A minibinder for an SMI1/KNR4 family protein

The target is a protein of the SMI1/KNR4 family, or possibly one domain of it.

Target sequence: MHPPIPLLERLREFDGSVDDFYASGFELLPSGEDDGGYPQLSHRIRPFAQANGSGSTYAIWLRDDRADLATLPVLFLGDEGGVHVVARDLPELLRVVASGWSPMGDWGSLDYHDEREEEEEEEDGAEDDGWDPCPENPAFRAWLRESLGLDAAEDPNEIVRAAGDELWEPFAAWIGPLIPDVVSSRRSG

Its site is formed largely by loops, where acidic side chains lie among aromatic and aliphatic ones. The binder is a helical protein of 65 residues.

Starting binder: SPIAEFTDEELEEIARRYGRDPEWLAAMRDGEPYPPSFQAMDPETQKFARRQLKRAFYDYAKANR

The predicted pose of the binder on its target:
Amino acid sequence: MHPPIPLLERLREFDGSVDDFYASGFELLPSGEDDGGYPQLSHRIRPFAQANGSGSTYAIWLRDDRADLATLPVLFLGDEGGVHVVARDLPELLRVVASGWSPMGDWGSLDYHDEREEEEEEEDGAEDDGWDPCPENPAFRAWLRESLGLDAAEDPNEIVRAAGDELWEPFAAWIGPLIPDVVSSRRSG
Amino acid sequence: SPIAEFTDEELEEIARRYGRDPEWLAAMRDGEPYPPSFQAMDPETQKFARRQLKRAFYDYAKANR
């Protein structure tokens, strides 16, 4: 049994205050959801949000029994394969998702891309379909700054890289005996 | 709204491709009340489900338009 994470409860209040997307692909799981990608490790890997529309999730890595769960690392659990450390803690993850960039992950790597750049292709004079992947992103950025004193990442990949540089080896050492494919599939990365 | 422009054939493909309820998709497209199966869910789950429907429309449009 895991205590509630106060920071996520505050985010859930913000989530309830807006109708539309506030981050690309990011959606908090309903309270009490426990359908992470590794059920045998549910006591150490705790999903809390959808990371994209295809079923990837963000999860807390409960690597120790500390009380402040928001200070634990965050994982990206890929639906098409791959597990990656995405952030050193929950505040860093919020800065990543507030960028509005979308995750693209495979077995070897996780990278974030600005979907507006890809969707518009060239953008010069082009009127596209008018879709905004996260119309409430400005409200989310404002809430993040006002409530938590945090700024959206300008390049979320810098956060992802730093987290992986610090935490991938400890994670791989921990998960490898339990689910060897997670480590062996990513070795080139 | 761009969602209102999806055809019935597109709704069927979205439902199949992304695993969504075709009646829920149609309700969102048409601005109609959701069916009883949707309304029986608690408010937090309904909100998550509405966003999942909208995501499916967006992902389909990005891939096919």
């Amino acid at each position: 049994m895991h205590p509630p994470i106060p920071l996520l409860e505050r985010l859930r209040e913000f989530d309830g205050s807006v109708d539309d997307f506030y981050a690309s692909g990011f959606e908090l799981l309903p309270s009490g959801e426990d359908d992470g990608g590794y059920p045998q490790l549910s006591h150490r890997i705790r999903p809390f949000a959808q990371a994209n529309g295809s079923g990837s999730t963000y999860a807390i890595w409960l690597r120790d029994d500390r009380a402040d769960l928001a200070t634990l690392p965050v994982l990206f659990l890929g639906d098409e394969g791959g597990v990656h450390v995405v952030a050193r803690d929950l505040p860093e993850l919020l800065r990543v998702v507030a960028s509005g960039w979308s995750p693209m992950g495979d077995w070897g790597s996780l990278d974030y891309h600005d979907e507006r750049e890809e969707e518009e292709e060239e953008e010069d004079g082009a009127e596209d379909d008018g879709w905004d992947p996260c119309p409430e992103n400005p409200a989310f950025r404002a809430w993040l700054r006002e409530s938590l004193g945090l700024d959206a990442a300008e390049d979320p990949n810098e956060i992802v890289r730093a987290a992986g540089d610090e935490l991938w080896e400890p994670f791989a050492a921990w998960i490898g005996p339990l689910i060897p494919d997670v480590v062996s599939s990513r070795r080139s990365g | 709204s761009p969602i209102a422009e999806f055809t019935d054939e597109e709704l069927e493909e979205i439902a199949r491709r992304y695993g969504r309820d075709p009646e829920w998709l149609a309700a969102m497209r048409d601005g109609e009340p959701y069916p009883p199966s949707f309304q029986a869910m608690d408010p937090e789950t309904q909100k998550f489900a509405r966003r999942q429907l909208k995501r499916a429309f967006y992902d389909y449009a990005k891939a096919n338009r």

In the starting complex, the binder's fourth helix lies along the target's stretch from D15 to S31 and also reaches R12, Q50, E115 and W131. All structures and binding effects described here are computed predictions, not measurements. Each mutant is made from, and compared with, the template, meaning the best design so far. Substituted residues always belong to the binder.

(1) The first mutant combines E44->I and F48->I. E44 forms a salt bridge with target R12, touches P30 and hydrogen-bonds to S31, while F48 rests on the target's E27, L28, L29 and P30. Given these substitutions, the model would expect greatly diminished binding. No reliable complex emerges, so new contacts cannot be assigned. Either the lost polar bonds or the lost aromatic surface could be responsible.

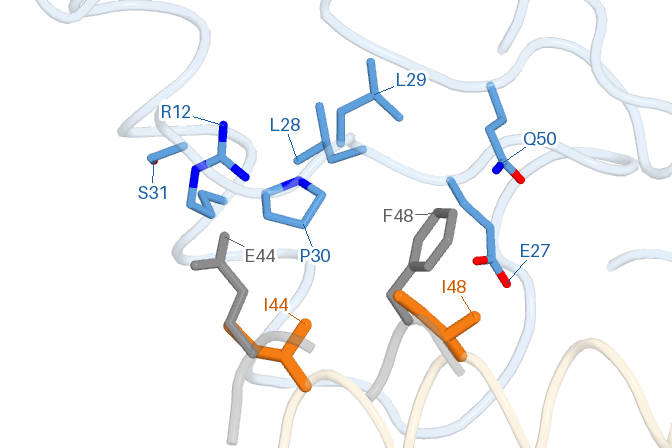
F48->I and E44->I beside target R12, E27 to S31 and Q50, with old side chains gray, new ones orange and target residues blue. Dashes in these pictures mark polar contacts in a single prediction; only those that persist from model to model count as bonds in the text.

(2) F48->I is now joined by Y58->H and K62->L. Besides the F48 contacts, these involve target E115, which hydrogen-bonds to Y58 and pairs with K62, and target W131 and P133, which lie against Y58. With the three substitutions introduced, predicted affinity falls steeply, and the binder's placement is uncertain. F48->I is common to both mutants so far, which suggests, without proving, that a branched aliphatic group cannot replace the flat ring.

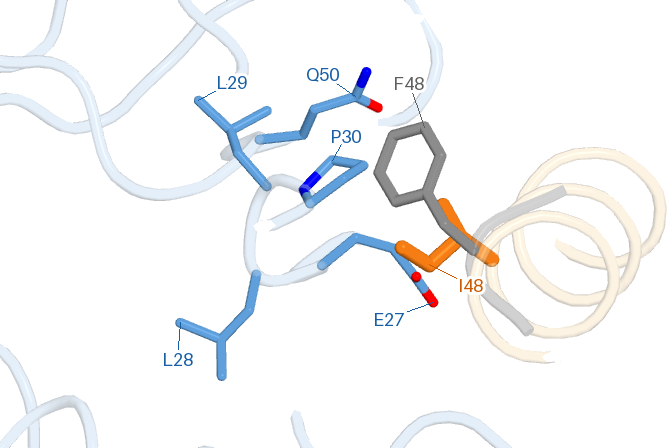
F48->I with target E27 to P30 and Q50.

(3) This mutant carries E44->A and R51->K. E44 engages target R12, P30 and S31. R51 pairs with target D15, hydrogen-bonds to the backbone of D15 and V18, and lies against F21 and E27. If both are replaced, predicted binding stays about the same, and the template is kept. A44 makes no lasting contact. K51 still lies on F21 and pairs with E27, while binder K47 takes over the salt bridge to D15. The polar bonds of E44 and R51 thus appear dispensable or readily compensated.

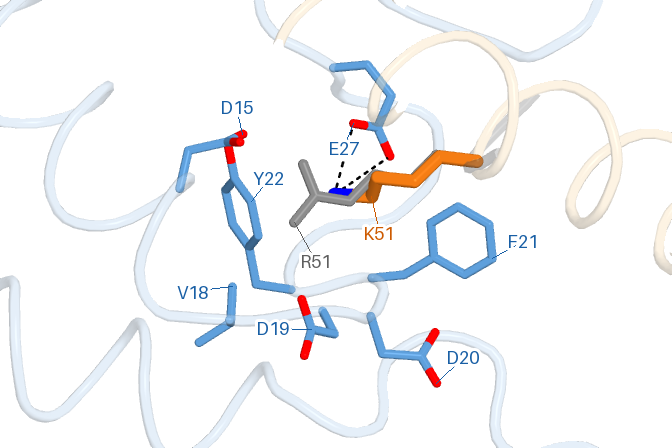
R51->K with target D15, V18 to Y22 and E27.

(4) Next come Q52->S and K62->R. Q52 hydrogen-bonds to target Q50, and K62 forms a salt bridge with target E115. The pair leaves the binder weaker in prediction, without a dependable bound position. Arginine preserves the charge at 62, whereas serine is probably too short to reach as glutamine does. Suspicion therefore falls on Q52->S, although the two are not tested apart.

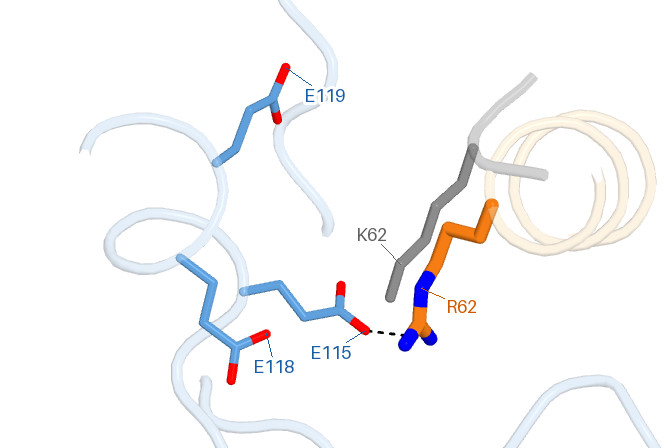
K62->R with target E115, E118 and E119.

(5) The substitutions are E44->R and Y58->I. E44 pairs with target R12 and contacts P30 and S31, while Y58 bonds to target E115 and rests on W131 and P133. The computed verdict is stabilizing for binding, and this mutant becomes the template. R44 lies against R12 and P30 and hydrogen-bonds to the P30 backbone. I58 sits against both F21 and W131. Nonpolar contact with these two rings may outweigh the new proximity of like charges at R12, but neither substitution can be credited alone.

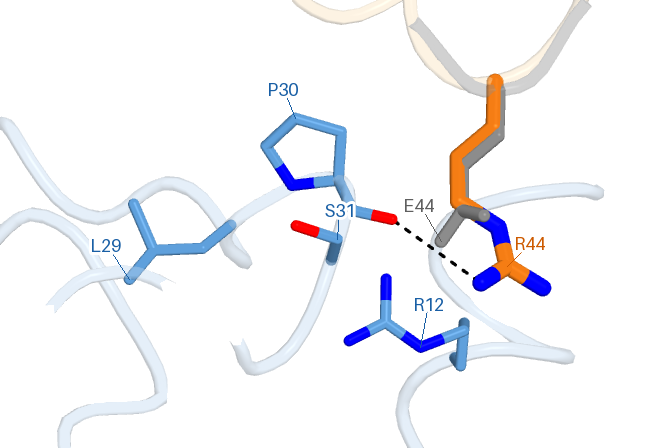
E44->R with target R12, L29, P30 and S31.

(6) F48->E is paired with Q52->M. In the template, F48 covers target E27, L29 and P30, and Q52 bonds to target Q50. This variant loses much of its predicted affinity, and the model cannot dock it convincingly. A carboxylate at 48 would face a partly nonpolar patch and the like charge of E27, while methionine lacks the hydrogen-bonding amide of glutamine. Both are plausible costs.

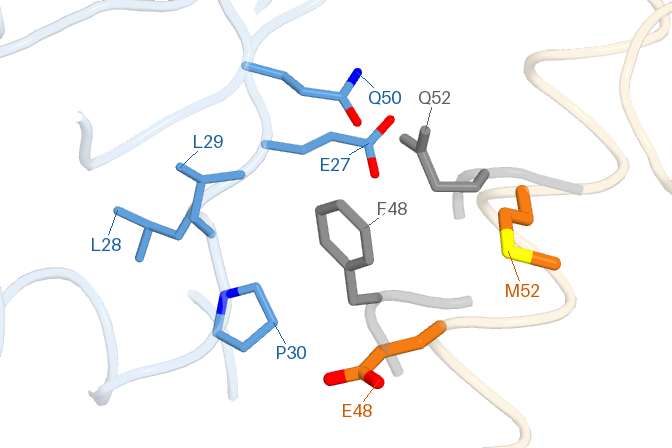
F48->E and Q52->M with target E27 to P30 and Q50.

(7) This mutant carries I3->V and Q52->I. I3, in a loop near the binder's amino terminus, touches target W131, and Q52 bonds to target Q50. Given both substitutions, the model would expect sharply diminished binding. Neither new residue keeps a lasting contact. Binder T45 settles against target P30, and binder R51 loses a hydrogen bond to the backbone of target D20. Removal of the amide at 52 is again a likely cause, though the shorter residue at 3 may contribute.

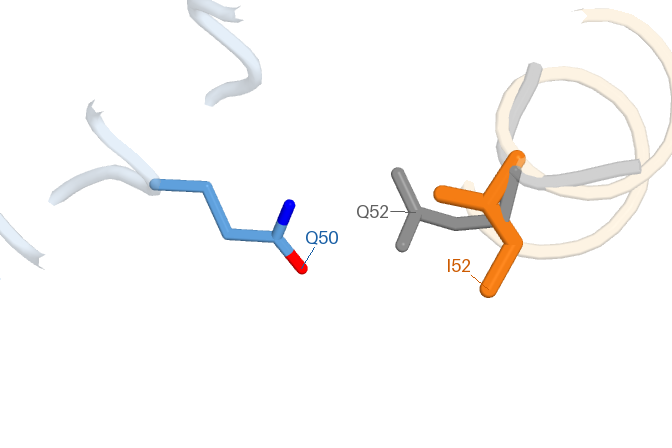
Q52->I with target Q50.

(8) Here the substitutions are F48->K, K54->I and K62->E. F48 covers target E27, L29 and P30, K54 pairs with target D20 and lies on F21, and K62 pairs with target E115. With all three introduced, predicted affinity drops a long way, and no trustworthy complex forms. The mutant gives up the ring along with two positive charges that face acidic residues, so there are several possible causes.

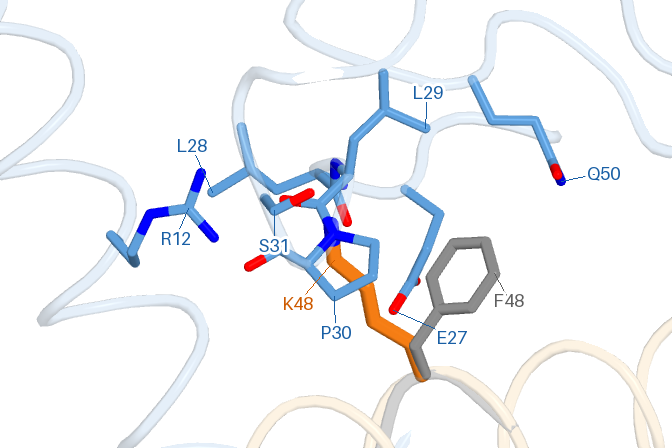
F48->K, laid onto the template's pose, with target R12, E27 to S31 and Q50.

(9) K47->G, F48->H and K62->D are made together. K47 donates hydrogen bonds to the target backbone at D15, G16 and V18. F48 covers the patch around target L29, and K62 pairs with target E115. If these are replaced, predicted binding goes far down, and the binder's position is unresolved. Glycine cannot make the side-chain bonds and tends to weaken a helix, histidine is smaller and more polar than phenylalanine, and aspartate should repel E115. Their shares cannot be separated.

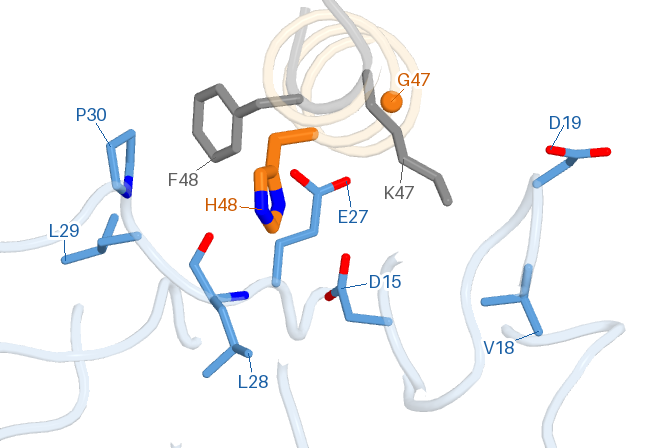
F48->H and K47->G with target D15, V18, D19 and E27 to P30.

(10) This mutant combines R44->A and K47->Q. R44 lies against target R12 and P30, and K47 bonds to the target backbone at D15, G16 and V18. The substitutions leave the binder about equally good in prediction, and the template stands. A44 only grazes its neighbors, and binder I3 leaves target W131, but Q47 keeps the bonds to D15 and V18. Position 47 seems to need a hydrogen-bond donor more than a charge.

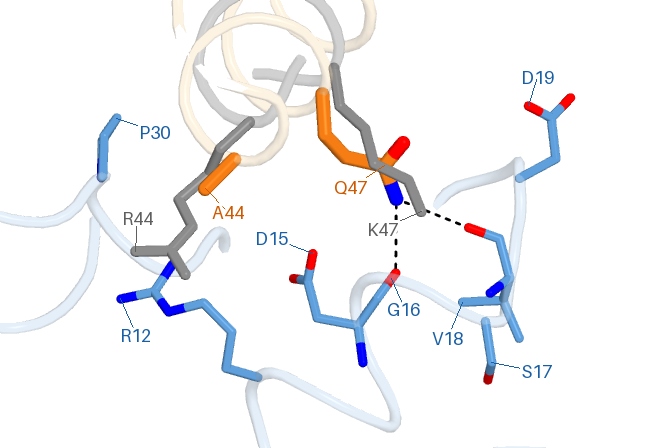
K47->Q and R44->A with target R12, D15 to D19 and P30.

(11) The substitutions are F48->W, R51->V and I58->T. F48 rests on target E27, L29 and P30. R51 bonds to the target backbone at D15 and V18 to D20, pairs with D15, and touches F21 and E27. I58 contacts target F21 and W131. The computed verdict is strongly destabilizing for binding, with no credible bound arrangement. Tryptophan may be too bulky, valine too short and threonine too polar, and any of these could suffice.

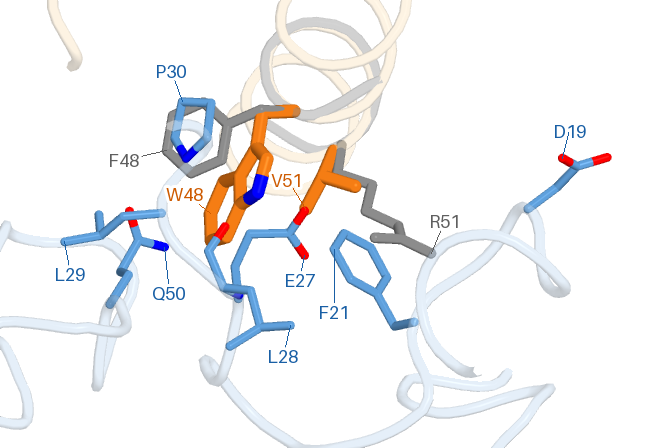
F48->W and R51->V, laid onto the template's pose, with target D19, F21, E27 to P30 and Q50.

(12) R51->M accompanies K62->R. R51 holds its network of bonds to the target loop around D15 and V18, and K62 pairs with target E115. This variant gains predicted affinity and becomes the template. M51 lies against D20, F21 and E27, while R62 only brushes E115. Elsewhere, binder R44 gains a salt bridge to target E9, K47 one to D15, and K54 a hydrogen bond to the D19 backbone, although bonds to the G16 and P30 backbones and the contact of binder I3 with W131 are lost.

Methionine may preserve the packing of a long side chain while leaving the loop's polar groups to its neighbors. Since K62->R is tolerated here, Q52->S also looks the likelier cause of the loss in mutant 4.

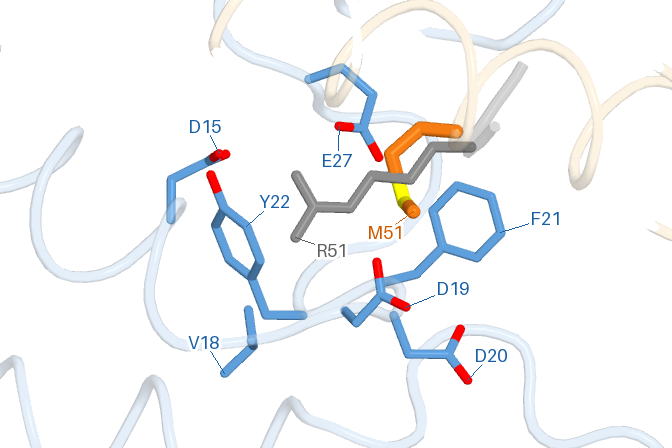
R51->M with target D15, V18 to Y22 and E27.

(13) This mutant carries T45->V and Q52->E. T45 lightly touches target P30, and Q52 bonds to target Q50. Given the two substitutions, the model would expect much diminished binding. V45 sits more fully against P30, binder M51 reaches target D19, and binder R55 pairs with target E27. E52, however, loses the bond to Q50 and brings a negative charge close to E27. Glutamate has nearly the shape of glutamine, so charge and the missing donor are the probable liabilities.

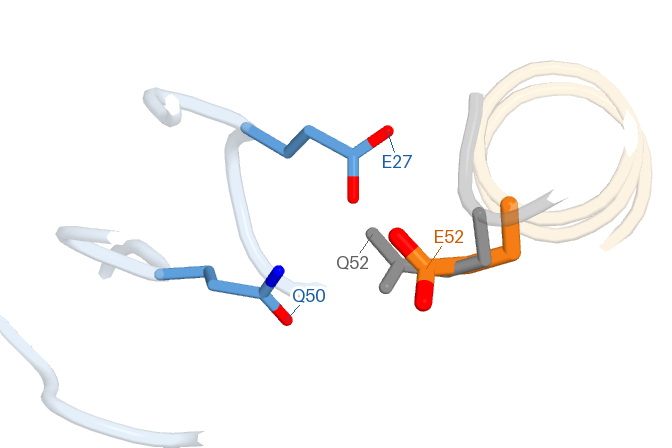
Q52->E with target E27 and Q50.

(14) R44->E and M51->R restore two starting residues. R44 pairs with target E9 and contacts R12 and S31, while M51 lies on target D20, F21 and E27. With the reversions introduced, predicted affinity falls markedly. E44 regains its bonds to R12 and S31, and R51 its bonds to the loop, but the E9 salt bridge disappears, as do the bonds from binder K47 to the D15 side chain and from K54 to the D19 backbone. The restored bonds apparently do not repay these losses, though the contacts alone hardly explain so large a drop.

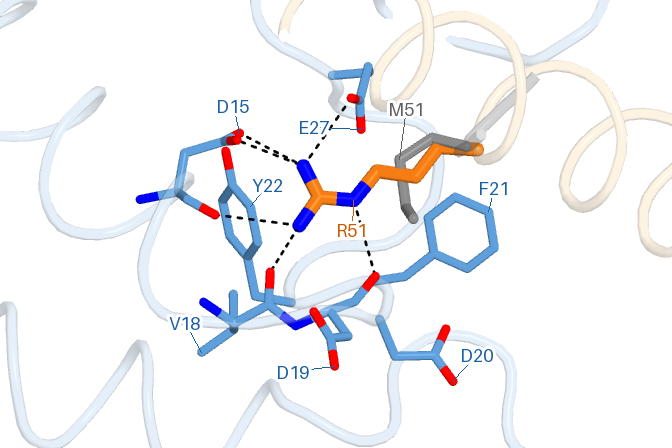
M51->R with target D15, V18 to Y22 and E27.

(15) The substitutions are I3->F, R17->Q and R50->H. Neither I3 nor R17, which lies in the binder's first helix, has a lasting target contact. R50 forms a salt bridge with target D19. If all three are made, predicted binding goes up, and the mutant becomes the template. H50 hydrogen-bonds to D19, and binder K54 now forms a salt bridge with it. Sharing this carboxylate may be favorable, but F3 and Q17, which make no lasting target contact, could act indirectly.

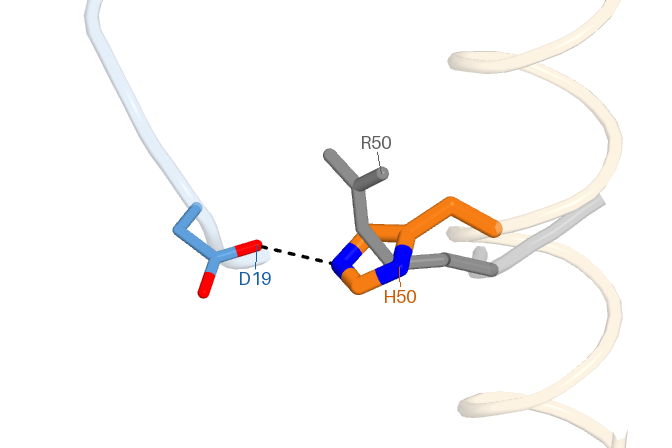
R50->H with target D19.

(16) Q52->K is combined with R55->Y. In this template Q52 only skims target E27 and Q50, and R55 lies against target F21. The pair leaves the binder far weaker in prediction, with no well-defined complex. Tyrosine may fit poorly where a flexible arginine lay. Every mutant altering Q52 has also fared worse, so its size and neutral amide may matter in a way its slight contacts do not reveal.

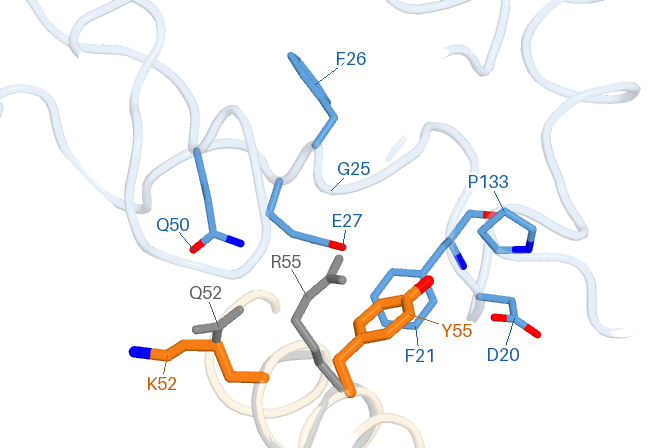
R55->Y and Q52->K, laid onto the template's pose, with target D20, F21, G25 to E27, Q50 and P133.

(17) This mutant carries R44->N, H50->I and M51->K. R44 pairs with target E9 and touches R12 and P30, H50 bonds to target D19, and M51 lies on target D20, F21 and E27. The computed verdict is strongly destabilizing for binding. K51 keeps that packing and pairs with E27, but N44 scarcely reaches the target, I50 makes no lasting contact, and binder K54 loses its salt bridge to D19. A short residue at 44 and lysine at 51 are tolerated in mutant 3, which points tentatively to the lost bonds with D19.

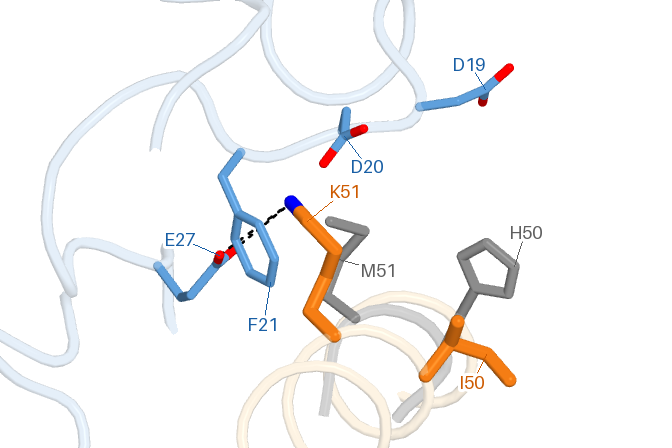
M51->K and H50->I with target D19, D20, F21 and E27.

The best design is mutant 15, which carries I3->F, R17->Q, E44->R, R50->H, R51->M, Y58->I and K62->R. It is predicted to bind far better than the starting design, and its interface is modelled with confidence.

Final binder: SPFAEFTDEELEEIARQYGRDPEWLAAMRDGEPYPPSFQAMDPRTQKFAHMQLKRAFIDYARANR

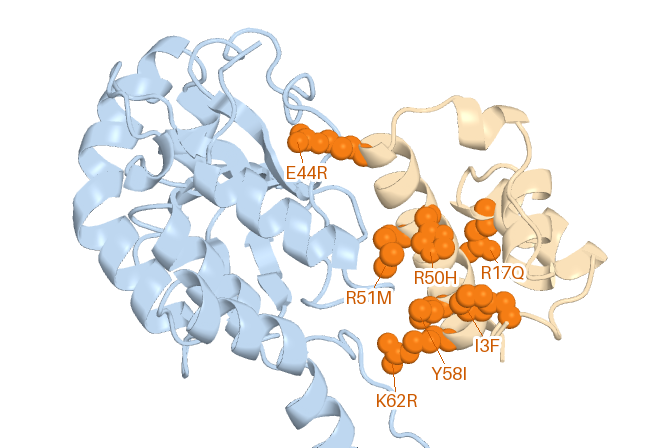
The final complex, with the target pale blue, the binder pale orange and the side chains that differ from the start as orange spheres.

For this target, the predictions favor a helix that combines nonpolar packing with hydrogen-bond donors and positive charges. Binder F48 covers target E27, L29 and P30, while M51, K54, R55 and I58 gather around target F21, with I58 also reaching W131. Phenylalanine at 48 and glutamine at 52 are best retained, since every mutant replacing either is predicted to bind worse, though always in company with other substitutions. Position 51 suits a long, flexible side chain, with methionine in the best designs.

Around this core, the predictions favor a donor at binder position 47 for the target backbone at D15 and V18, and histidine at 50 with lysine at 54 for target D19. Arginines at 44 and 62 pair with target E9 and E119 in the final complex, although 44 also tolerates alanine. The choices to avoid are acidic residues at 48, 52 or 62, which face a negatively charged surface, and substitutions that strip the binder of its donors to the target's loop from D15 to D20.